# Nanobody substitutions at the RNA polymerase omega subunit

The surface covered by this nanobody combines one face of a helix with an extended stretch near the C-terminus of its target, the omega subunit of DNA-directed RNA polymerase from Campylobacterota. Every structure here, and every gain, loss or tie, is computed rather than measured.

Target sequence: MQRMEEIAFKALNRVNNDRYLLANILFARIDELSKGAKPLVNMDVKKHKLTDIAMTEVAEGKIALSQIDQL

Starting nanobody: QVQLVESGGGSVQAGGSLRLSCAASGRDASKYDIAWFRQAPGKERENVAVISSSGGSTYYAESVKGRFTISRDNAKNTVYLQMNSLKPEDTAVYYCAARRPTPYLVLAPEGYDYWGQGTQVTVSS

Predicted complex (target, then binder):
């Protein structure tokens, strides 16, 4: 089982280390999860924080930002 | 509620091009994020490309980036996948799928609520 520090690092890497964009994705996804959306990873909302679920979804590439060409 | 119908599949030689269409109908047909997925025999369904409901945001799988282009015409409620420089590895059944829009794009098939029946693309050497 990966530690959340490692998962957060992977998620941040997926957004090119842009913490602001990552936070915006997480807020939007947590809102959807709180309204009953099903997790896209094998994590139960009754056993895991929504922030941990959303972070893992980003880290595993289940959701993404729009592809803006990299600098 | 939306119904999706794919068309434009077929057989082509490597290096060729095809354009797939995903026609959406039903209430609010233009208000969905649309993704193309593909599934080769014995493999899991994988994301190819995603386009937001407005058309302002797109995502491409790395294996197709630079070769495939997703676009939409909301006046016709149709999303297109232009596939250029096709390779035998692109052979699969291609599906379009729809979900309600979010500020992010969903790449996992489990996040999509509406699915077409699929169209076969075959690329021969």
């Amino acid at each position: 089982m990966q530690r959340m520090e490692e998962i957060a690092f992977k998620a941040l890497n997926r957004v090119n280390n842009d913490r602001y964009l990552l936070a915006n994705i997480l807020f939007a996804r947590i809102d959807e999860l709180s309204k009953g959306a099903k997790p896209l990873v094998n994590m139960d909302v009754k056993k895991h924080k929504l922030t941990d679920i959303a972070m893992t979804e980003v880290a595993e590439g289940k959701i993404a930002l729009s592809q803006i060409d990299q600098l | 509620q939306v119904q999706l119908v794919e068309s434009g599949g077929g057989s082509v030689q490597a290096g060729g091009s095809l354009r797939l269409s995903c026609a959406a109908s039903g209430r609010d047909a233009s208000k969905y994020d649309i993704a193309w997925f593909r599934q080769a025999p014995g493999k899991e369904r994988e994301n190819v490309a995603v386009i937001s409901s407005s058309g302002g945001s797109t995502y491409y799988a790395e294996s197709v980036k630079g070769r495939f282009t997703i676009s939409r015409d909301n006046a016709k409620n149709t999303v297109y996948l232009q596939m250029n420089s096709l390779k035998p590895e692109d052979t699969a059944v291609y599906y379009c799928a729809a979900r309600r829009p979010t500020p992010y794009l969903v790449l996992a098939p489990e996040g999509y609520d509406y699915w077409g029946q699929g169209t076969q693309v075959t690329v021969s050497s």

Numbering runs sequentially along each chain, not by an antibody scheme, and residues belong to the nanobody unless labelled as the target's. At the start, CDR3 meets target helix residues A28, R29 and E32, loop residue L40 and the K62–S66 stretch, while CDR2 and framework residue Y60 lie near target Q67. Each step modifies the current lead, initially the starting design, and is compared with it.

Step 1. T58->V/R99->L/L107->I changes a backbone partner of target Q67, an arginine salt-bridged to target E32 but close to positively charged R29, and a leucine resting on target K62, I63 and A64. Predicted binding is essentially unchanged, and the lead stays. V58 and I107 preserve their predecessors' contacts, whereas L99 makes none steadily and Y104 loses its hydrogen bond to target E32. Relief of charge repulsion may offset the lost attraction.

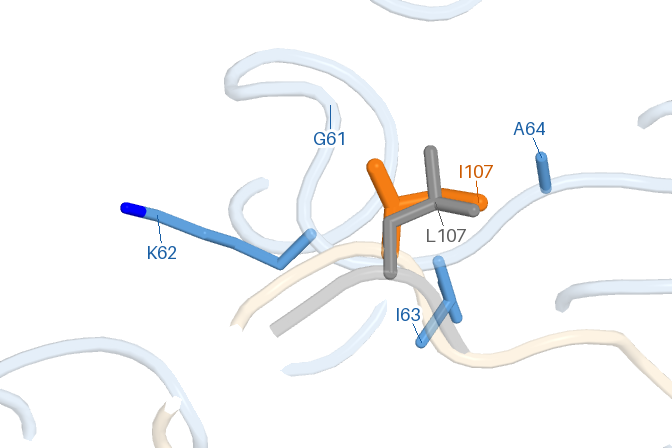
L107->I beside target G61–A64, with the old side chain gray, the new one orange and target residues blue. Only one of the repeated predictions is pictured each time, with dashes for its possible hydrogen bonds; the text counts only contacts that most of the models share.

Step 2. In K31->R/T58->S/L105->V, K31 has no steady contact, T58 pairs with the backbone of target Q67, and L105 pairs with that of target A64 while touching S66. The variant outperforms in silico and becomes the current lead. S58 adds a hydrogen bond to target D69, V105 retains the leucine's contacts, and R31 stays unengaged; L107 loses side-chain contact with target K62 and I63. The added bond may help, but no substitution is isolated.

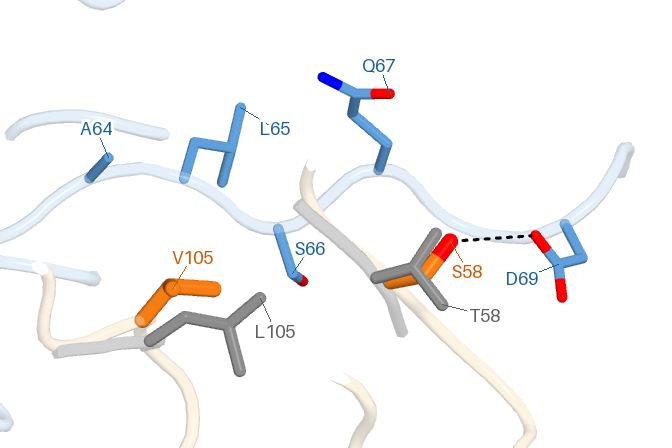
L105->V and T58->S with target A64–Q67 and D69.

Step 3. R99->W/V106->A/L107->D replaces the salt bridge to target E32, a valine grazing target L40, K62 and I63, and the leucine against target A64. The variant is far less likely to bind, by the model. No reliable pose emerges. Losing a charge pair while putting a carboxylate on a largely nonpolar patch is a plausible cause.

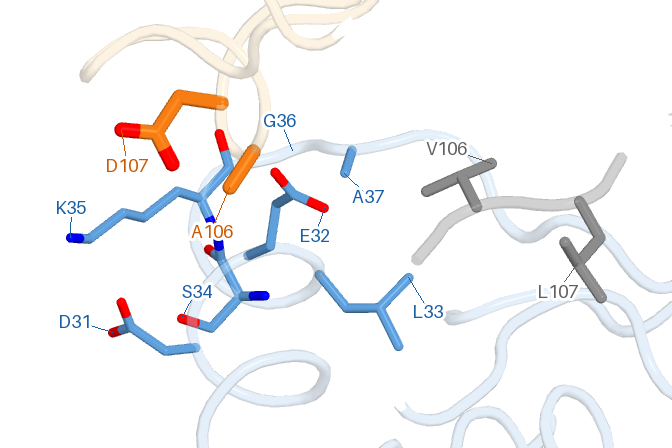
L107->D and V106->A, laid onto the earlier design's pose, with target D31–A37.

Step 4. Y104->M exchanges a tyrosine that nestles among target I25, A28, R29 and I63 and hydrogen-bonds to R29 and E32. Predicted binding is weaker. Methionine keeps most of the packing but loses target I25 and the hydrogen bonds. T102 now bonds to target E32, while S58 releases target D69. The site appears to suit a broad ring with a polar tip better than a flexible nonpolar chain.

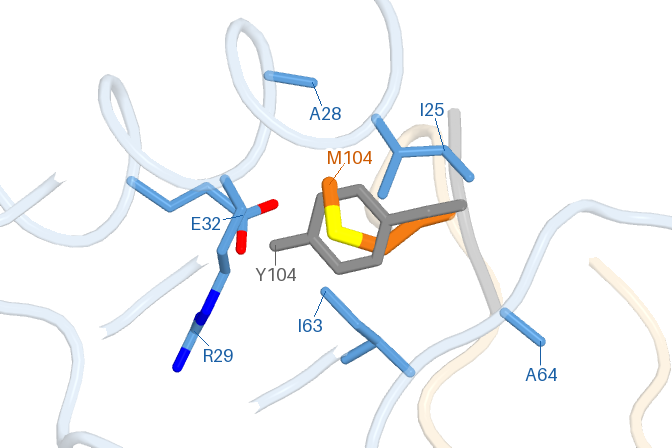
Y104->M among target I25, A28, R29, E32, I63 and A64.

Step 5. S58->G/V106->I/L107->F alters the serine bonded to target Q67 and D69, the loosely engaged valine, and the leucine on target A64. It ranks far lower. I106 and F107 gain packing, and Y59 gains bonds to the target backbone, but G58 disengages and A108 loses its hold on target K62. Glycine's flexibility or the added CDR3 bulk may disturb backbone pairing more than the new contacts can repay.

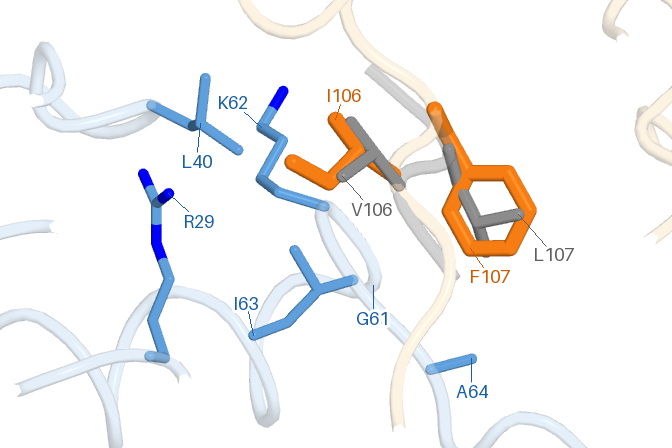
L107->F and V106->I with target R29, L40 and G61–A64.

Step 6. Y59->E puts an acid in place of the ring lying against target A64. This is expected to reduce affinity. E59 touches target Q67 and hydrogen-bonds to its backbone, but leaves A64. The new bond probably cannot compensate for the lost aromatic surface and the cost of partly burying a charge.

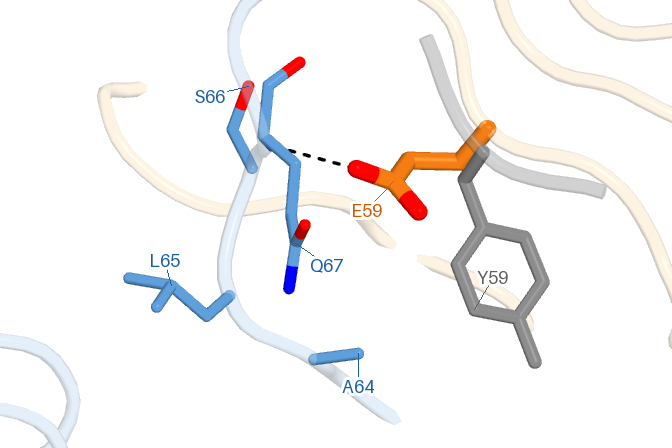
Y59->E alongside target A64–Q67.

Step 7. V105->Q/L107->F/G111->F enlarges the residues paired with the backbones of target A64 and K62, along with a glycine that just brushes target L40. The variant underperforms severely in silico. The model cannot place it with confidence, so contacts offer no explanation, though crowding of CDR3 is conceivable.

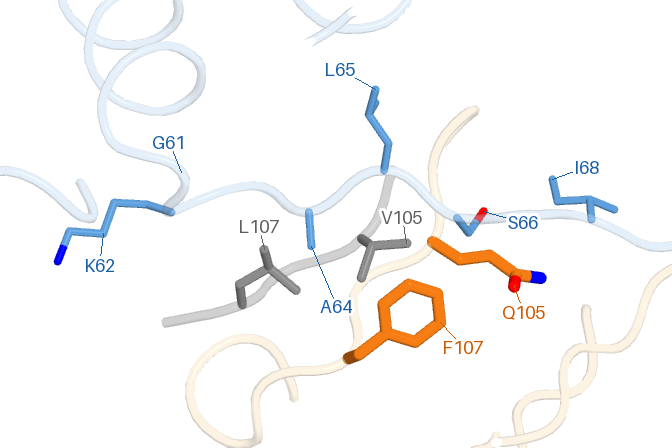
V105->Q and L107->F near target G61, K62, A64–S66 and I68.

Step 8. S57->Y/V106->F/G111->F installs aromatic rings at a serine touching target I68 and at two positions only lightly in contact with target L40. Predicted binding is much weaker, with no dependable pose. Light contact need not mean spare room, although the responsible ring cannot be identified from this variant.

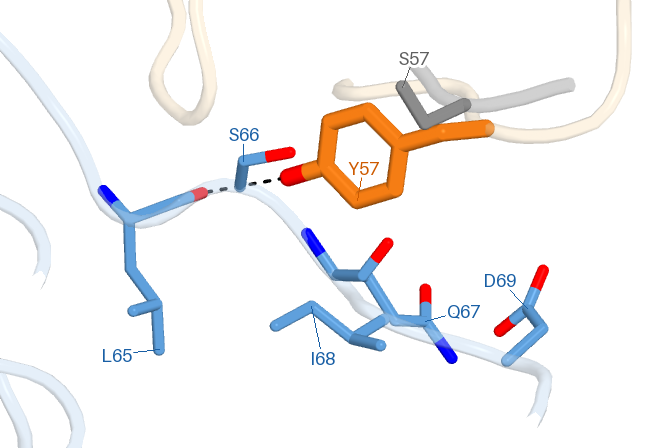
S57->Y beside target L65–D69.

Step 9. G111->F now changes only the glycine near target L40. The design ranks far lower and again lacks a credible pose. This substitution is therefore sufficient to account for steps 7 and 8, leaving its companions there unjudged. Glycine may permit a backbone turn or a close fit that phenylalanine prevents.

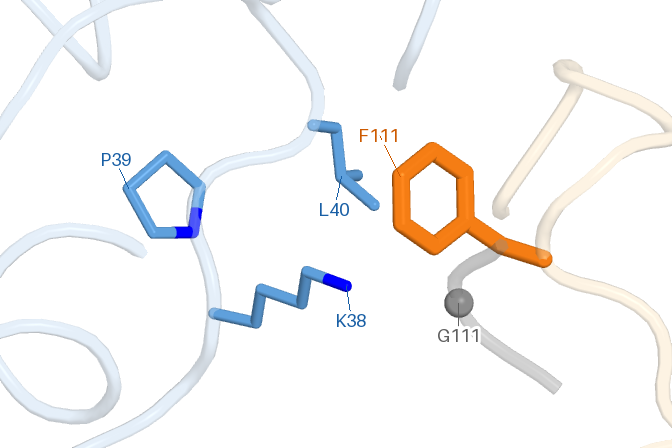
G111->F next to target K38, P39 and L40.

Step 10. S57->L/Y59->T/L107->I changes the serine at target I68 and the tyrosine and leucine that both touch target A64. A large reduction in affinity is expected. L57 reaches target S66 as well as I68, and I107 spreads across target G61–A64, but T59 only skims target L65–Q67. Since I107 appeared in a neutral variant in step 1, the missing ring at 59 is a reasonable suspect, though L57 may contribute.

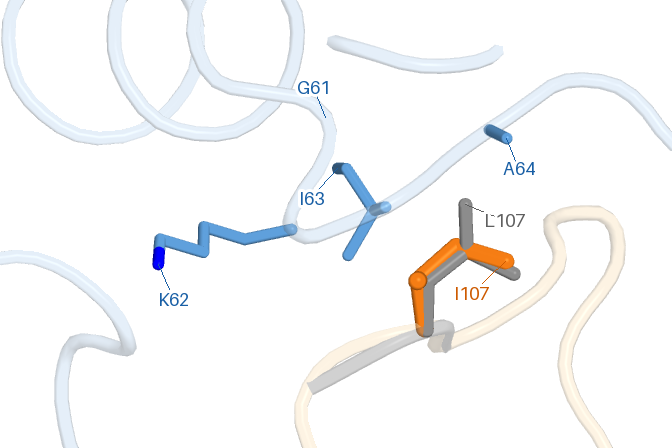
L107->I against target G61–A64.

Step 11. L107->S shortens the residue that covers target A64 and pairs with the backbone of target K62. By the model, binding becomes much less likely. Serine keeps the pairing and adds hydrogen bonds to the backbone of target G61 and K62, but leaves A64, and A108 loses its backbone bond to target K62. The polar gains seemingly fail to replace leucine's nonpolar bulk.

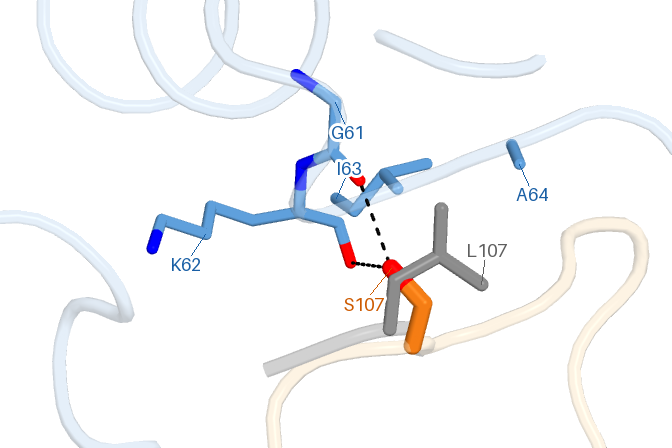
L107->S with target G61–A64.

Step 12. L107->T replaces the same leucine at target K62 and A64 with a branched alcohol. It ranks about level with the current lead, which is retained. Threonine forms the same bonds as serine, and A108 again loses its backbone bond, so the contacts do not explain the difference. The extra methyl group may restore enough bulk or restrain the loop.

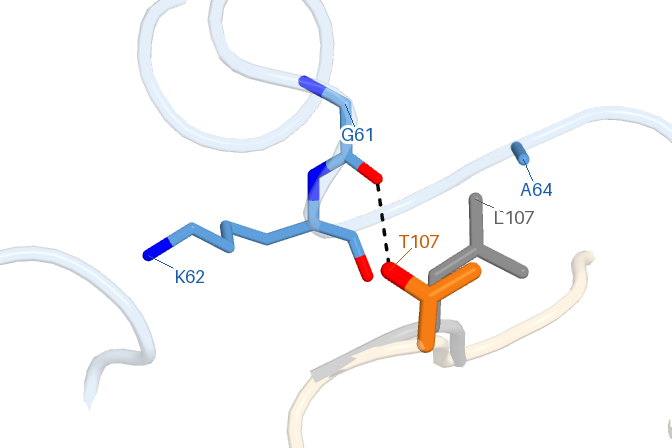
L107->T near target G61, K62 and A64.

Step 13. Y104->D/L107->R/G111->D introduces charges at the tyrosine against the target helix, the leucine on target A64 and the glycine by target L40. The variant underperforms by a wide margin in silico. Its placement is uncertain. D104 could be repelled by target E32 and R107 by target K62, and the glycine is also gone, so several causes are possible.

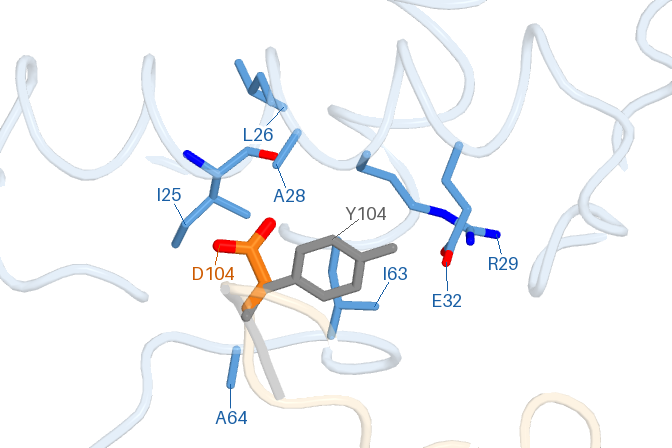
Y104->D, laid onto the earlier design's pose, with target I25, L26, A28, R29, E32, I63 and A64.

Step 14. S58->A/Y59->W/P103->L modifies the serine bonded to target Q67 and D69, the tyrosine on target A64 and a proline touching target A28. No clear change in affinity is predicted, and the lead stands. A58 keeps the backbone pairing without the D69 bond, W59 makes only glancing contacts, and L103 still meets target A28. The serine hydroxyl thus appears dispensable, and another aromatic at 59 seems tolerable in this combination.

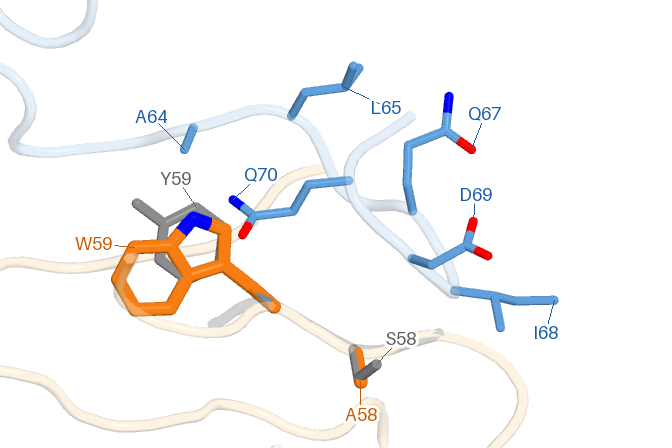
S58->A and Y59->W with target A64, L65 and Q67–Q70.

Step 15. S57->M/P103->S/L107->T replaces residues touching target I68, A28 and A64, respectively. The combination ranks lower. M57 shifts to target S66, S103 scarcely reaches target A28, and T107 bonds to the target backbone as before. S58 loses its bond to target D69, and A108 its backbone bond to target K62. Those losses also occurred in neutral step 12, so they do not by themselves explain the decline.

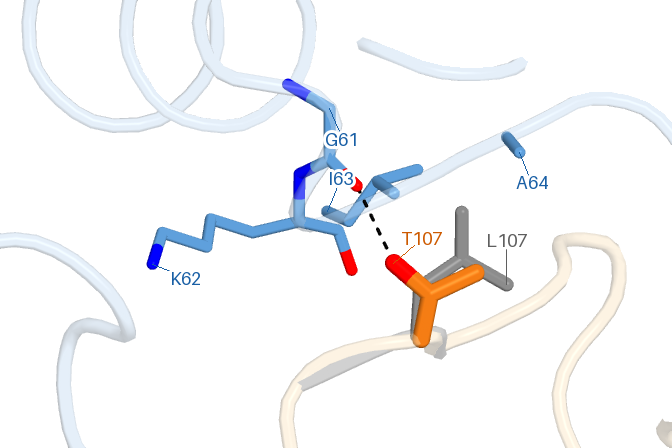
L107->T beside target G61–A64.

Step 16. G55->F/G56->L/E110->Y changes a glycine without steady contacts, another paired with the backbone of target D69, and a glutamate at the edge of target L40. Performance in silico is comparable, and the lead is unchanged. F55 remains unengaged, L56 loses the backbone bond, and Y110 merely grazes target K38–L40. These positions probably sit at the rim, where bulk fits but adds little.

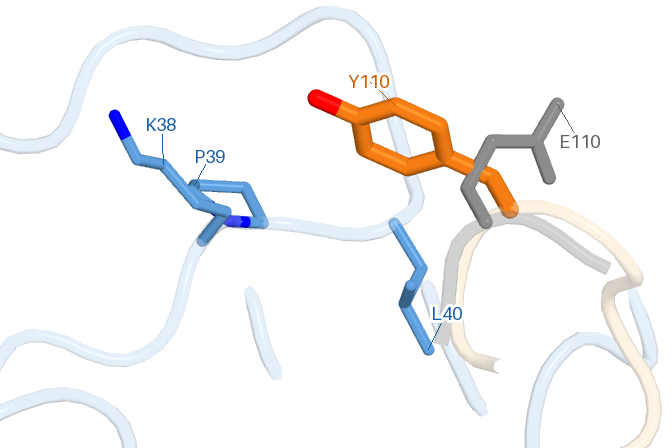
E110->Y near target K38, P39 and L40.

Step 17. S58->Y places a ring at the serine that bonds to target Q67 and D69. It is expected to enhance affinity and becomes the current lead. Y58 preserves the backbone pairing, lies along target Q67–D69 and hydrogen-bonds to the backbone of D69. Y59 and Y60 also gain contact with target Q67. Broader coverage of this segment is the likely benefit.

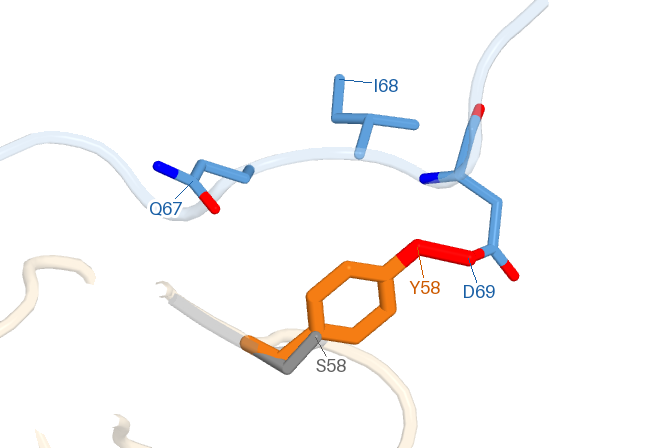
S58->Y along target Q67, I68 and D69.

Step 18. Y104->A/L107->V/G111->L trims the tyrosine bonded to target R29 and E32 and the leucine on target K62 and A64, while enlarging the glycine near target L40. Predicted binding is far weaker. No trustworthy pose is found, consistent with the sensitivity of all three positions in earlier single substitutions.

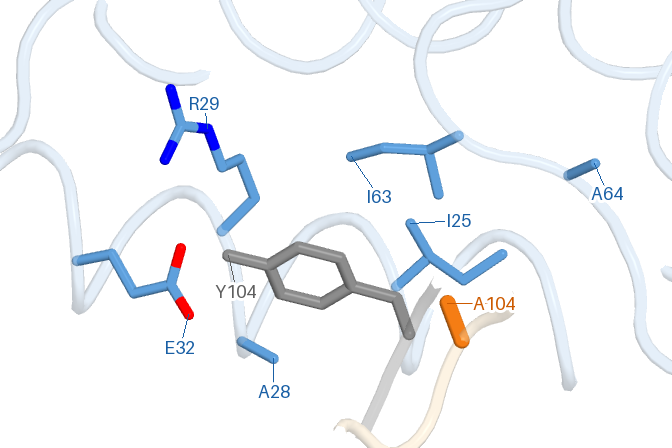
Y104->A among target I25, A28, R29, E32, I63 and A64.

Step 19. S57->M/Y58->S/P103->S changes a serine now just brushing target S66, the tyrosine along target Q67–D69 and the proline on target A28. The variant ranks higher and becomes the current lead. M57 settles against target S66, S58 keeps only the backbone pairing, S103 hardly touches target A28, and Y60 gains packing against target Q67. These contacts do not readily explain the gain. The design differs from step 15 only in having leucine at 107, suggesting that the effect of threonine there depends on the rest of the sequence.

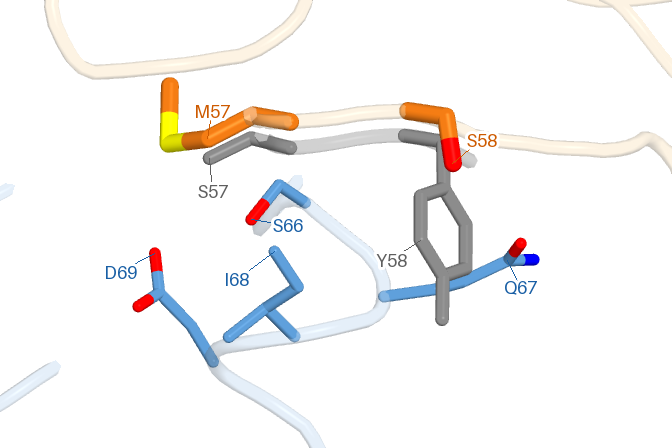
Y58->S and S57->M with target S66–D69.

The step 19 design is the best overall, with a confidently modelled interface and much stronger predicted binding than the start. It carries K31->R/S57->M/T58->S/P103->S/L105->V.

Final nanobody: QVQLVESGGGSVQAGGSLRLSCAASGRDASRYDIAWFRQAPGKERENVAVISSSGGMSYYAESVKGRFTISRDNAKNTVYLQMNSLKPEDTAVYYCAARRPTSYVVLAPEGYDYWGQGTQVTVSS

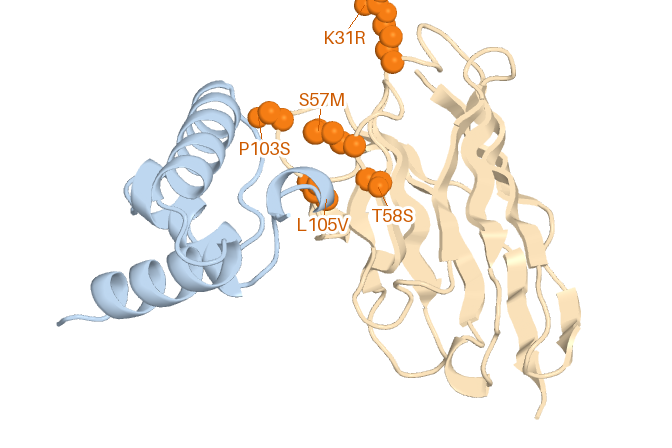
The final complex, with the target pale blue, the nanobody pale orange and side chains that differ from the start as orange spheres.

The predictions favor a binder that pairs its backbone with the target's extended stretch: 58 and 60 with target Q67, 105 with target A64, and 107 and 108 with target K62. Against the target helix they favor tyrosine at 104, which combines packing with hydrogen bonds to target R29 and E32. R99 supplies a salt bridge to target E32, although it is not shown to be essential.

Along the stretch, the preferred side chains are an aromatic at 59, leucine at 107 and the retained small A108 against target L40 and K62. Valine at 105 and methionine at 57 both meet target S66, but neither is tested alone. At 58, tyrosine helps as a single substitution, while serine serves in the best combination. Position 111 is best left as glycine, since no variant replacing it gives a reliable pose.

The predictions argue against removing the ring at 59 or 104, shrinking 107 to serine, or adding bulk at 111. Extra hydrogen bonds or packing do not reliably improve predicted binding, particularly when they displace existing contacts, and substitutions need to be assessed in the combination in which they will be used.